# A minibinder on the BFN domain: notes on the interface

## The target and its site

The target is a BFN domain-containing protein from bacterial candidate phyla, and the sequence used here may be only one domain of it.

Target sequence: MLEVFVNAVIEDQQWHTYVVLLKEKFGERTLPIWIGESEAMAIALTLEGVSPKRPLTHDLLKSVLDAFQAKVSKIGIVDLKDETYYAKIFVEVDSKVYAIDARPSDSIALALRTRSTIWVQDRIMNQNGIVLQGDKTIDELKRRLRNTKPESFGEVDFGK

The site combines three kinds of surface. One is a strand running from Glu3 to Asp12, whose backbone can pair with a strand from a binder. Beside it lie acidic residues, Glu11, Asp12 and Glu48, and a nonpolar patch of Val19, Pro32, Trp34, Ile130 and Leu132. The third is a helix carrying Leu141 and Leu145 among the basic residues Lys142, Arg144 and Arg146.

The starting binder has 76 residues: a helix, two strands and a second helix, joined by loops. Strand 2 pairs with the target strand, helix 2 covers the nonpolar patch, and both helices reach the target's basic helix.

Starting binder sequence: GRSRLERIIEAIRRLVNEEDDDFYFRSIEEVVPNEFGRRFRIRIFRRNGKPPLTREQIELIIAIIEIIQDFLRELD

The two are predicted to dock like this:
Amino acid sequence: MLEVFVNAVIEDQQWHTYVVLLKEKFGERTLPIWIGESEAMAIALTLEGVSPKRPLTHDLLKSVLDAFQAKVSKIGIVDLKDETYYAKIFVEVDSKVYAIDARPSDSIALALRTRSTIWVQDRIMNQNGIVLQGDKTIDELKRRLRNTKPESFGEVDFGK
Amino acid sequence: GRSRLERIIEAIRRLVNEEDDDFYFRSIEEVVPNEFGRRFRIRIFRRNGKPPLTREQIELIIAIIEIIQDFLRELD
């Protein structure tokens, strides 16, 4: 499995759809995963360092694990069947590791709250991971930024 | 500093939004970084797009994130 991190959460406000971008820690590929609104909010709040007044579902889940001295060691996006991603939450109790079936969205939300590592199965990243080939989009945007008047953006010099 | 960074992000947002009236970025915010890297919260609006986002739209978002990260590395 390949270690990844949450690089971004994308909110499509017109359609109320949400995408989390999982970027390889030691690579250039990014895996987009479509998630639900409640899970996206849970992820976004943690990324922003916000603590809600009352525990959300994933906070409650963490508290239940803590109460039984169960440690989340990692989570993994382990399978893709019929366009559905399957995740496992790896929990250590008394030096034994249990693999708990979960949705990717819940697993990611929990991993962020527990500061656990996130992993993706190699074939999933090979199949659905995105790498930008060449730099045409990046180069074009940089070229256009260089042509933008500095006073429109303050004293920013893009230098490229 | 931080205000310069916010201006760079806003400049990129405005430039990209001039290209398409039917797909635009409402906000691009760097969220609290952690020991694993820089992270973003991105809000988009699609006037006439169908769900889900297309692969091409996701690739554009990834490209924009990479450009922001490149400029951030230059500030460091």

All structures and outcomes below come from computer prediction; no binding was measured in the laboratory.

## Strand 2 and the loop before it

The first step was the replacement of binder phenylalanine 40 to glutamine. Predicted binding was much weaker, and the starting design remained the best design so far. Phe40 sits in strand 2, where its backbone hydrogen-bonded with target Asn7 and Val9. With glutamine, the model gave no reliable pose, so there were no new contacts to read. Losing a large nonpolar ring may have cost the strand its anchorage.

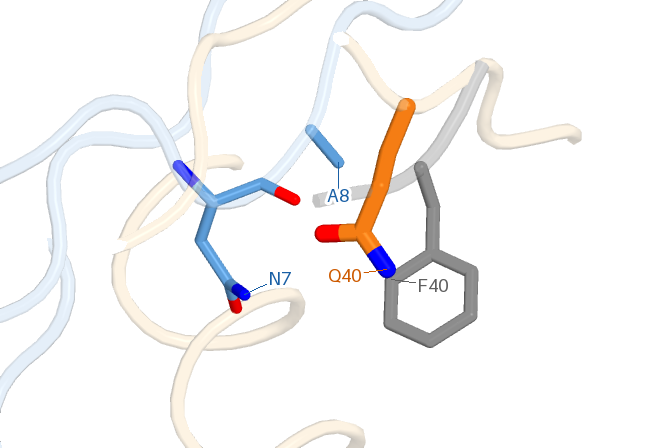
Binder phenylalanine 40 to glutamine, old side chain gray and new one orange, near target Asn7 and Ala8 in blue, with the variant laid onto the earlier design's pose. Dashes in these pictures mark polar contacts in a single prediction; only those that persist from model to model count as bonds in the text.

The next step joined two replacements, phenylalanine 40 to arginine and, in helix 2, aspartate 70 to tryptophan. The pair was a far poorer predicted binder and was not kept. Again the pose was unreliable. Asp70 had made only slight contact with target Lys142, whereas Phe40 lay in the paired strand. Arginine, like glutamine, is polar and lacks the ring, which fits the earlier result, but the two changes were not separated.

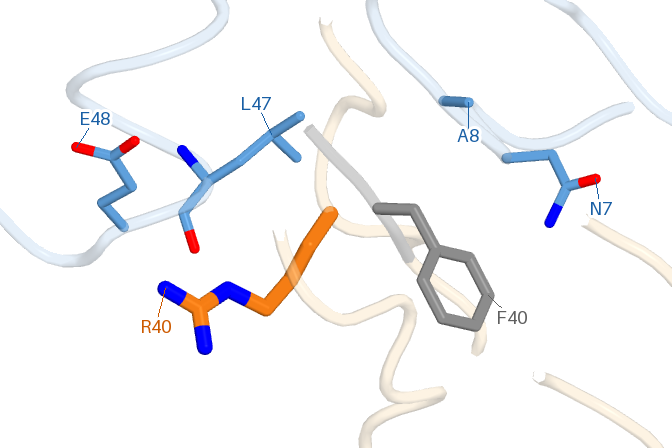
Binder phenylalanine 40 to arginine beside target Asn7, Ala8, Leu47 and Glu48, with the variant laid onto the earlier design's pose.

Two neighbors in the loop before strand 2 were then changed together: valine 31 to leucine and valine 32 to proline. Predicted affinity was about the same, and the starting design stayed in place. Leu31 kept the contacts of Val31 with target Leu47 and Glu48. Pro32 touched Glu48 but lost the backbone hydrogen bonding of Val32 with Leu47, as expected of a residue with no backbone N–H to offer. That loss had no visible cost in this pair.

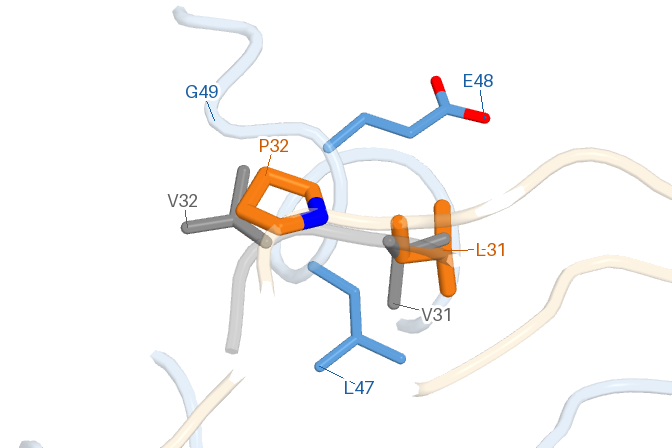
Binder valine 31 to leucine and valine 32 to proline, near target Leu47, Glu48 and Gly49.

In strand 2, arginine 41 was replaced by tyrosine. The calculation rated the two designs about equal, so arginine stayed. Arg41 had formed salt bridges with target Glu11 and Glu48 and lain against Ala44. Tyr41 kept Ala44, touched Val9 and hydrogen-bonded to Glu11. Tyrosine's ring and hydroxyl may have made up for the lost charge pairing.

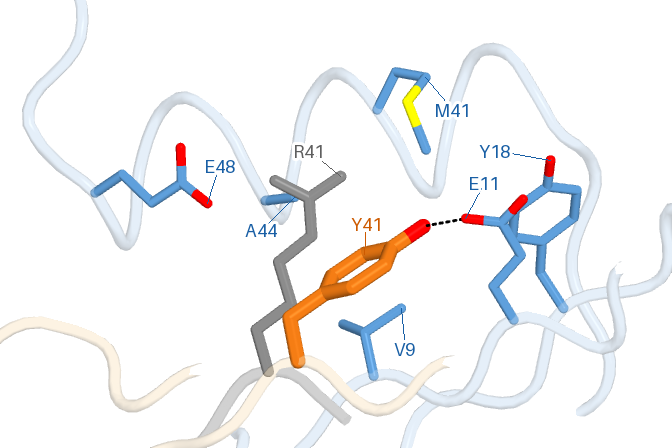
Binder arginine 41 to tyrosine, with target Val9, Glu11, Tyr18, Met41, Ala44 and Glu48.

Farther along the strand came isoleucine 44 to alanine. This was disfavored by the calculation, and the best design so far did not change. Ile44 had rested against target Ile10 and Asp12 while its backbone paired with Glu11 and Gln13. Ala44 kept only the pairing with Glu11. Alanine's small side chain probably leaves too little nonpolar surface here.

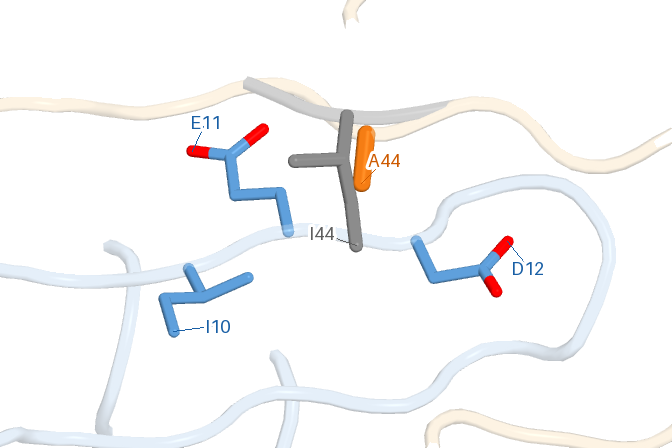
Binder isoleucine 44 to alanine, near target Ile10, Glu11 and Asp12.

## The loops and strand 1 around Leu47 and Glu48

The following step combined arginine 39 to threonine, before strand 2, with leucine 53 to arginine, in the loop before helix 2. Predicted binding was weaker, and neither change was retained. Thr39 still touched target Val6 and Leu47, added Asn7, and its side chain hydrogen-bonded to the backbone of Val6. Leu53 had lightly touched Ile10, Asp12, Val19 and Trp34; Arg53 had no lasting contact. A charged side chain may suit that largely nonpolar spot poorly, though the pair leaves the blame open.

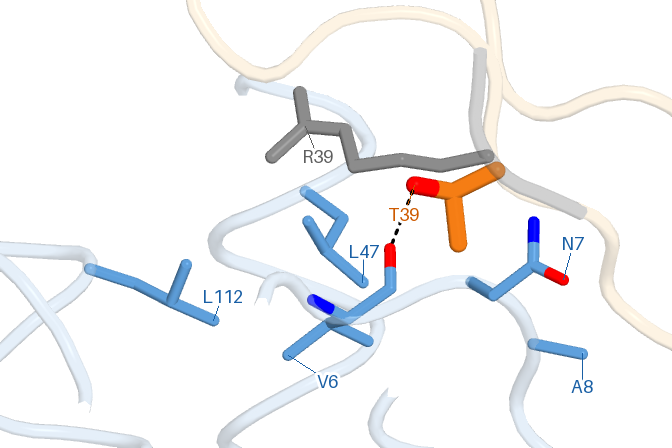
Binder arginine 39 to threonine, with target Val6, Asn7, Ala8, Leu47 and Leu112.

Glutamate 29, in strand 1, was replaced by leucine. The result was a poorer predicted binder, and glutamate remained. Glu29 had sat near target Glu48, a pairing of like charges that looks unfavorable, yet removing it did not help. Leu29 made only slight contact with Glu48. Elsewhere, the backbone hydrogen bond from Arg38 to Asn7 and the contact of Ile44 with Ile10 disappeared, but why this replacement should disturb them is unclear.

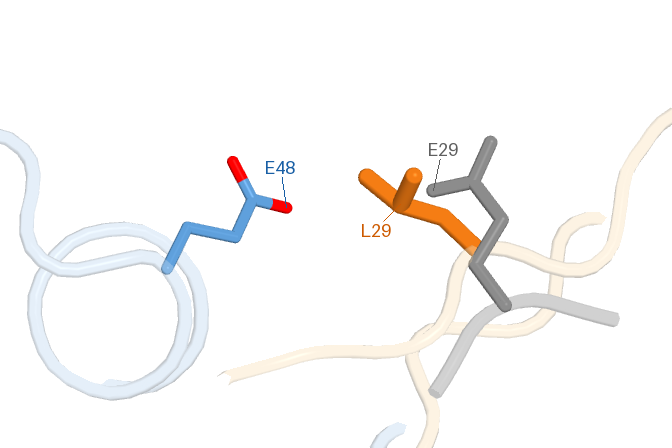
Binder glutamate 29 to leucine, near target Glu48.

## Helix 1 and the target's basic helix

In helix 1, glutamate 19 was changed to alanine. Predicted affinity hardly moved, and the starting design was still the one to build on. Glu19 had formed a salt bridge with target Arg144, and Ala19 made no lasting contact. The bridge therefore seems to contribute little, perhaps because charge pairs at a surface also compete with water.

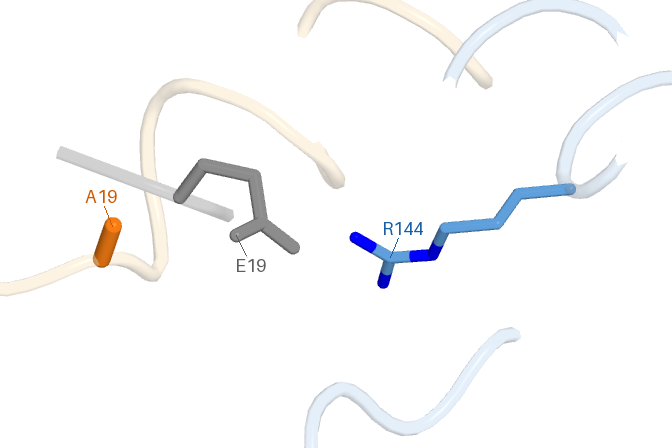
Binder glutamate 19 to alanine, near target Arg144.

Leucine 15 to isoleucine, in the same helix, was tested with leucine 53 to glutamine. Predicted binding was much weaker, and both leucines stayed. Ile15 kept target Arg144 and Leu145 and gained Leu141, while Gln53 touched Thr17 and Trp34. Away from these positions, Arg46 lost its salt bridge with Asp12. The local contacts do not explain so large a drop, nor show which replacement caused it.

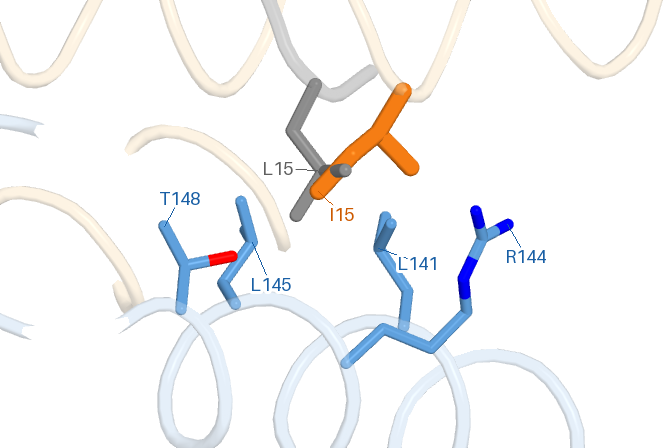
Binder leucine 15 to isoleucine, with target Leu141, Arg144, Leu145 and Thr148.

Another helix 1 pair was isoleucine 8 to lysine with leucine 15 to tyrosine. Predicted binding was stronger, and this pair became the best design so far. Ile8 had lacked a lasting contact; the side chain of Lys8 hydrogen-bonded to the backbone of target Leu145. Tyr15 kept Arg144 and Leu145 and also reached Thr148. The larger aromatic side chain and the new polar contact plausibly both helped, but their shares are unknown.

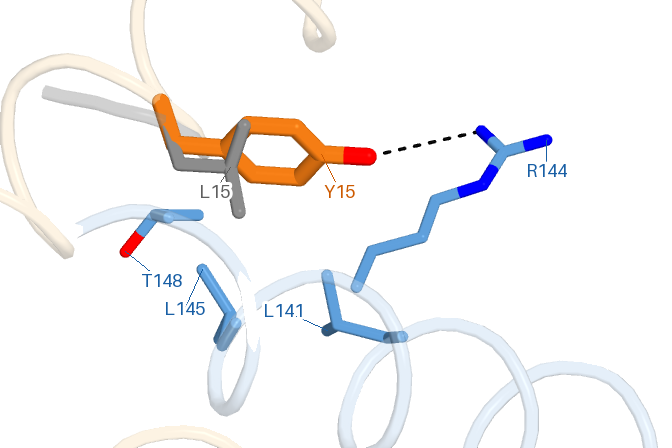
Binder leucine 15 to tyrosine, with target Leu141, Arg144, Leu145 and Thr148.

## From the loop at Glu35 to helix 2

On that design, arginine 7 to glutamate in helix 1 was joined with arginine 39 to glutamine. The calculation saw little difference, and both arginines were kept. Glu7 lost the contact of Arg7 with target Phe153. Gln39 held on to Leu47 but not Val6 or Asn7. These losses appear tolerable together, perhaps because neither arginine was paired with an acidic target residue.

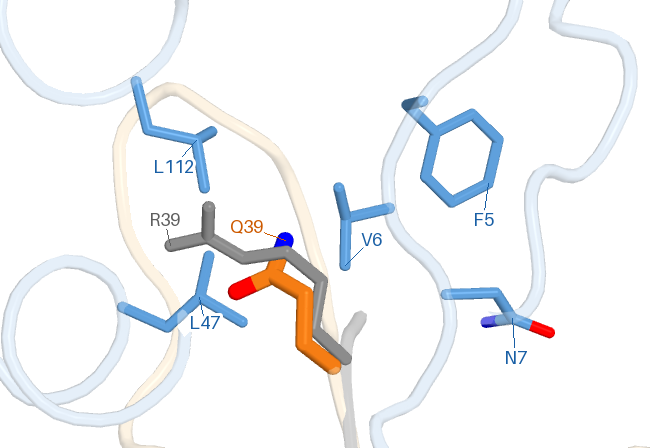
Binder arginine 39 to glutamine, with target Phe5, Val6, Asn7, Leu47 and Leu112.

Glutamate 35, in the loop before strand 2, was replaced by proline. The variant was a poorer predicted binder, so glutamate remained. Neither residue had a lasting contact with the target, and the contacts give no direct reason for the drop. Proline's rigidity may have disturbed the loop.

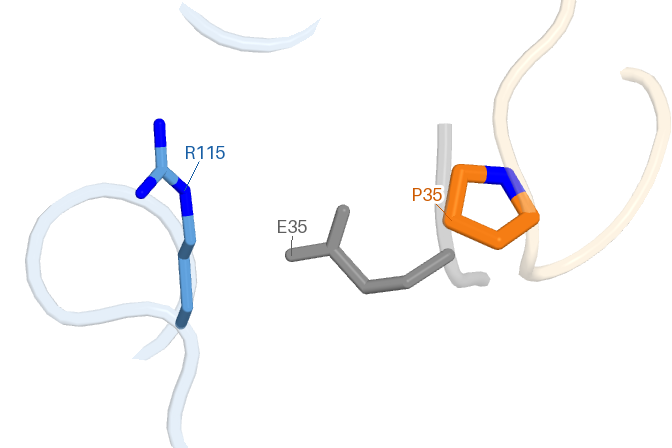
Binder glutamate 35 to proline, near target Arg115.

Helix 2 then received alanine 63 to aspartate and glutamate 66 to leucine together. Predicted affinity was far lower, and the pair was dropped. Ala63 had lightly touched target Leu132 and Ile138, while Glu66 had formed a salt bridge with Lys142. The variant had no dependable pose. A charge beside nonpolar residues and the loss of a charge pair are both plausible costs, and the step does not separate them.

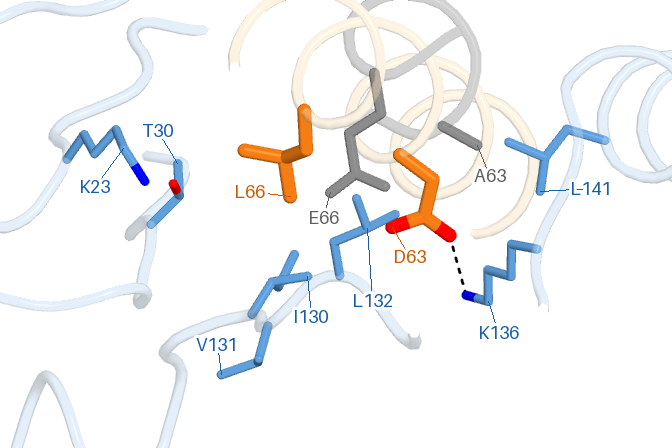
Binder alanine 63 to aspartate and glutamate 66 to leucine, with target Lys23, Thr30, Ile130, Val131, Leu132, Lys136 and Leu141.

Position 35 was revisited with glutamate 35 to valine. Predicted binding was weaker, and the best design so far was again unchanged. Val35 did touch target Arg115, and nearby Phe36 gained contacts with Thr46, Leu47 and Leu112. However, Arg38 lost its backbone hydrogen bond to Asn7. Added contact in the loop did not bring a gain, and the contacts alone do not settle why.

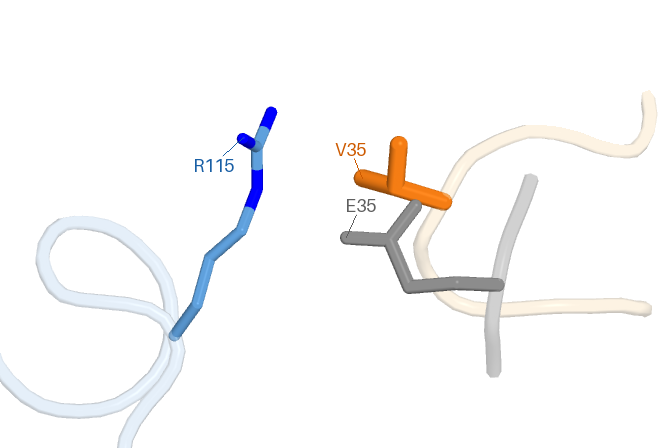
Binder glutamate 35 to valine near target Arg115, with the old binder laid onto the new pose.

## The Trp34 side and the length of helix 2

In the loop before helix 2, proline 52 was replaced by arginine. This was favored by the calculation, and Arg52 was carried forward with Lys8 and Tyr15. Pro52 had made only slight contact with target Trp34, whereas Arg52 lay against it. A longer, positively charged side chain can interact well with an aromatic ring, a likely reason for the gain.

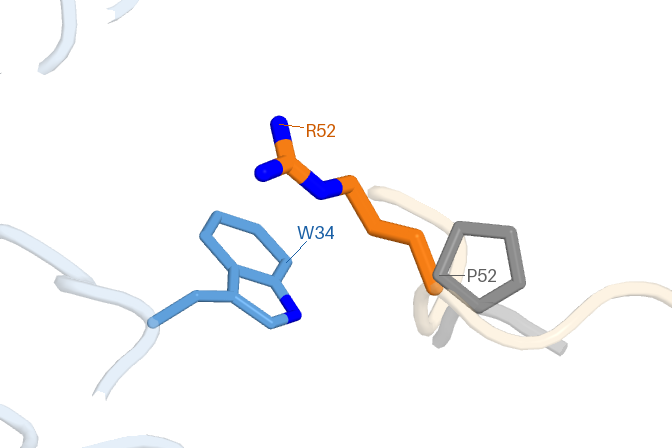
Binder proline 52 to arginine, near target Trp34.

Two helix 2 positions were changed next, glutamate 66 to phenylalanine and glutamine 69 to tyrosine. Together they made a poorer predicted binder and were not adopted. Phe66 barely met target Lys142, losing the salt bridge of Glu66. Tyr69 hydrogen-bonded to Asn7, and Asp70 formed a salt bridge with Lys142, but Lys8 lost hydrogen bonds to the backbone of Arg146 and Thr148. Exchanging a charge partner of lysine for a nonpolar ring may have hurt, though the pair was not split.

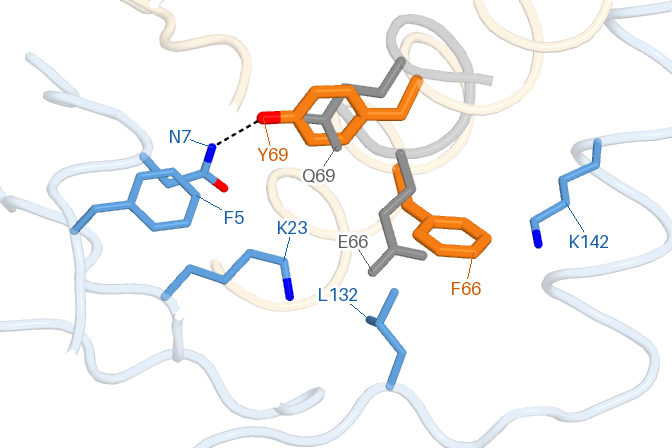
Binder glutamate 66 to phenylalanine and glutamine 69 to tyrosine, with target Phe5, Asn7, Lys23, Leu132 and Lys142.

Isoleucine 42 to valine, in strand 2, was paired with isoleucine 58 to leucine, in helix 2. Predicted affinity was higher, and both replacements joined the best design so far. Val42 kept the backbone pairing with target Val9 and Glu11 and touched Ile10. Leu58 held the same partners as Ile58: Pro32, Trp34 and Ile130. Both changes preserved nonpolar character, and a slightly better fit is possible, but the contacts do not clearly account for the gain.

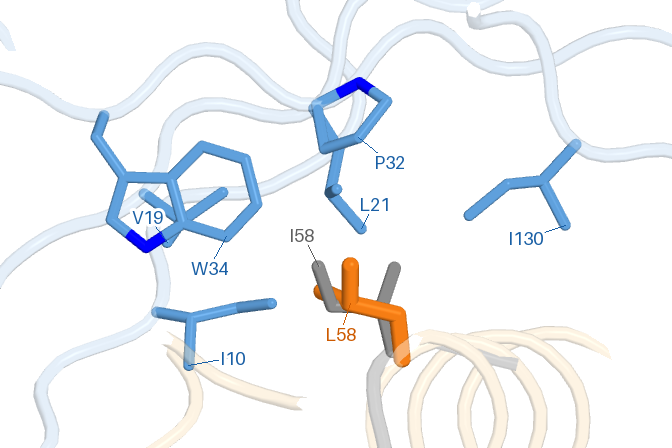
Binder isoleucine 58 to leucine, with target Ile10, Val19, Leu21, Pro32, Trp34 and Ile130.

Arginine 41 to tyrosine was tried again on this improved background. As before, predicted binding was about the same, and arginine was kept. Tyr41 once more exchanged the salt bridges with target Glu11 and Glu48 for a hydrogen bond to Glu11 and contact with Val9, while keeping Ala44. Both side chains can evidently satisfy this mixed acidic and nonpolar spot in the model.

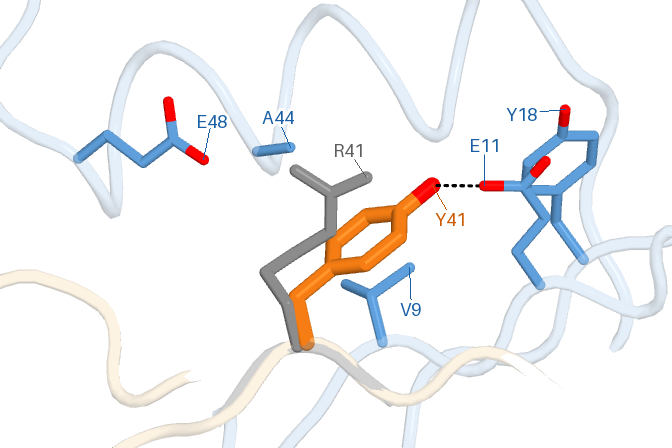
Binder arginine 41 to tyrosine, with target Val9, Glu11, Tyr18, Ala44 and Glu48.

## The assembled interface

The overall best design carries Lys8, Tyr15, Val42, Arg52 and Leu58. Its predicted affinity is far higher than that of the starting design, and the model is confident in its interface.

Final binder sequence: GRSRLERKIEAIRRYVNEEDDDFYFRSIEEVVPNEFGRRFRVRIFRRNGKPRLTREQLELIIAIIEIIQDFLRELD

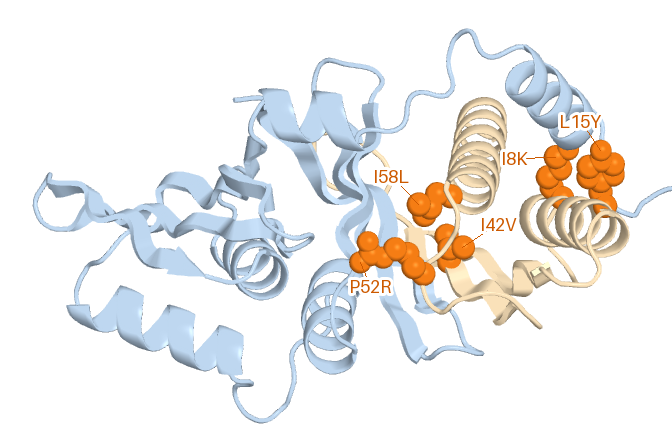
The whole final complex, target pale blue and binder pale orange, with the side chains that differ from the start as orange spheres.

## What this target wants from a binder

The predictions favor a strand paired with target residues Asn7 to Gln13. Within it, position 40 should stay phenylalanine, since neither polar replacement gave a reliable pose, although one came with a second change. Position 44 needs more nonpolar bulk than alanine. Position 41 accepts arginine or tyrosine.

Against the nonpolar patch, helix 2 should present side chains such as Leu58 and Ile62, with Arg52 alongside Trp34. Leu53 is best kept, with some doubt, because both polar replacements there came with other changes. Glu66, facing Lys142, also looks worth keeping, though its two nonpolar replacements were never tested alone.

On helix 1, the pair Lys8 and Tyr15 suits the end of the target's basic helix, while the charge of Glu19 seems dispensable. Glu29 and Glu35 should be left alone: the replacements tried there were unfavorable, even though the contacts do not show why. The broader caution is that an added contact, or the removal of an apparent charge clash, did not reliably improve predicted binding on this target.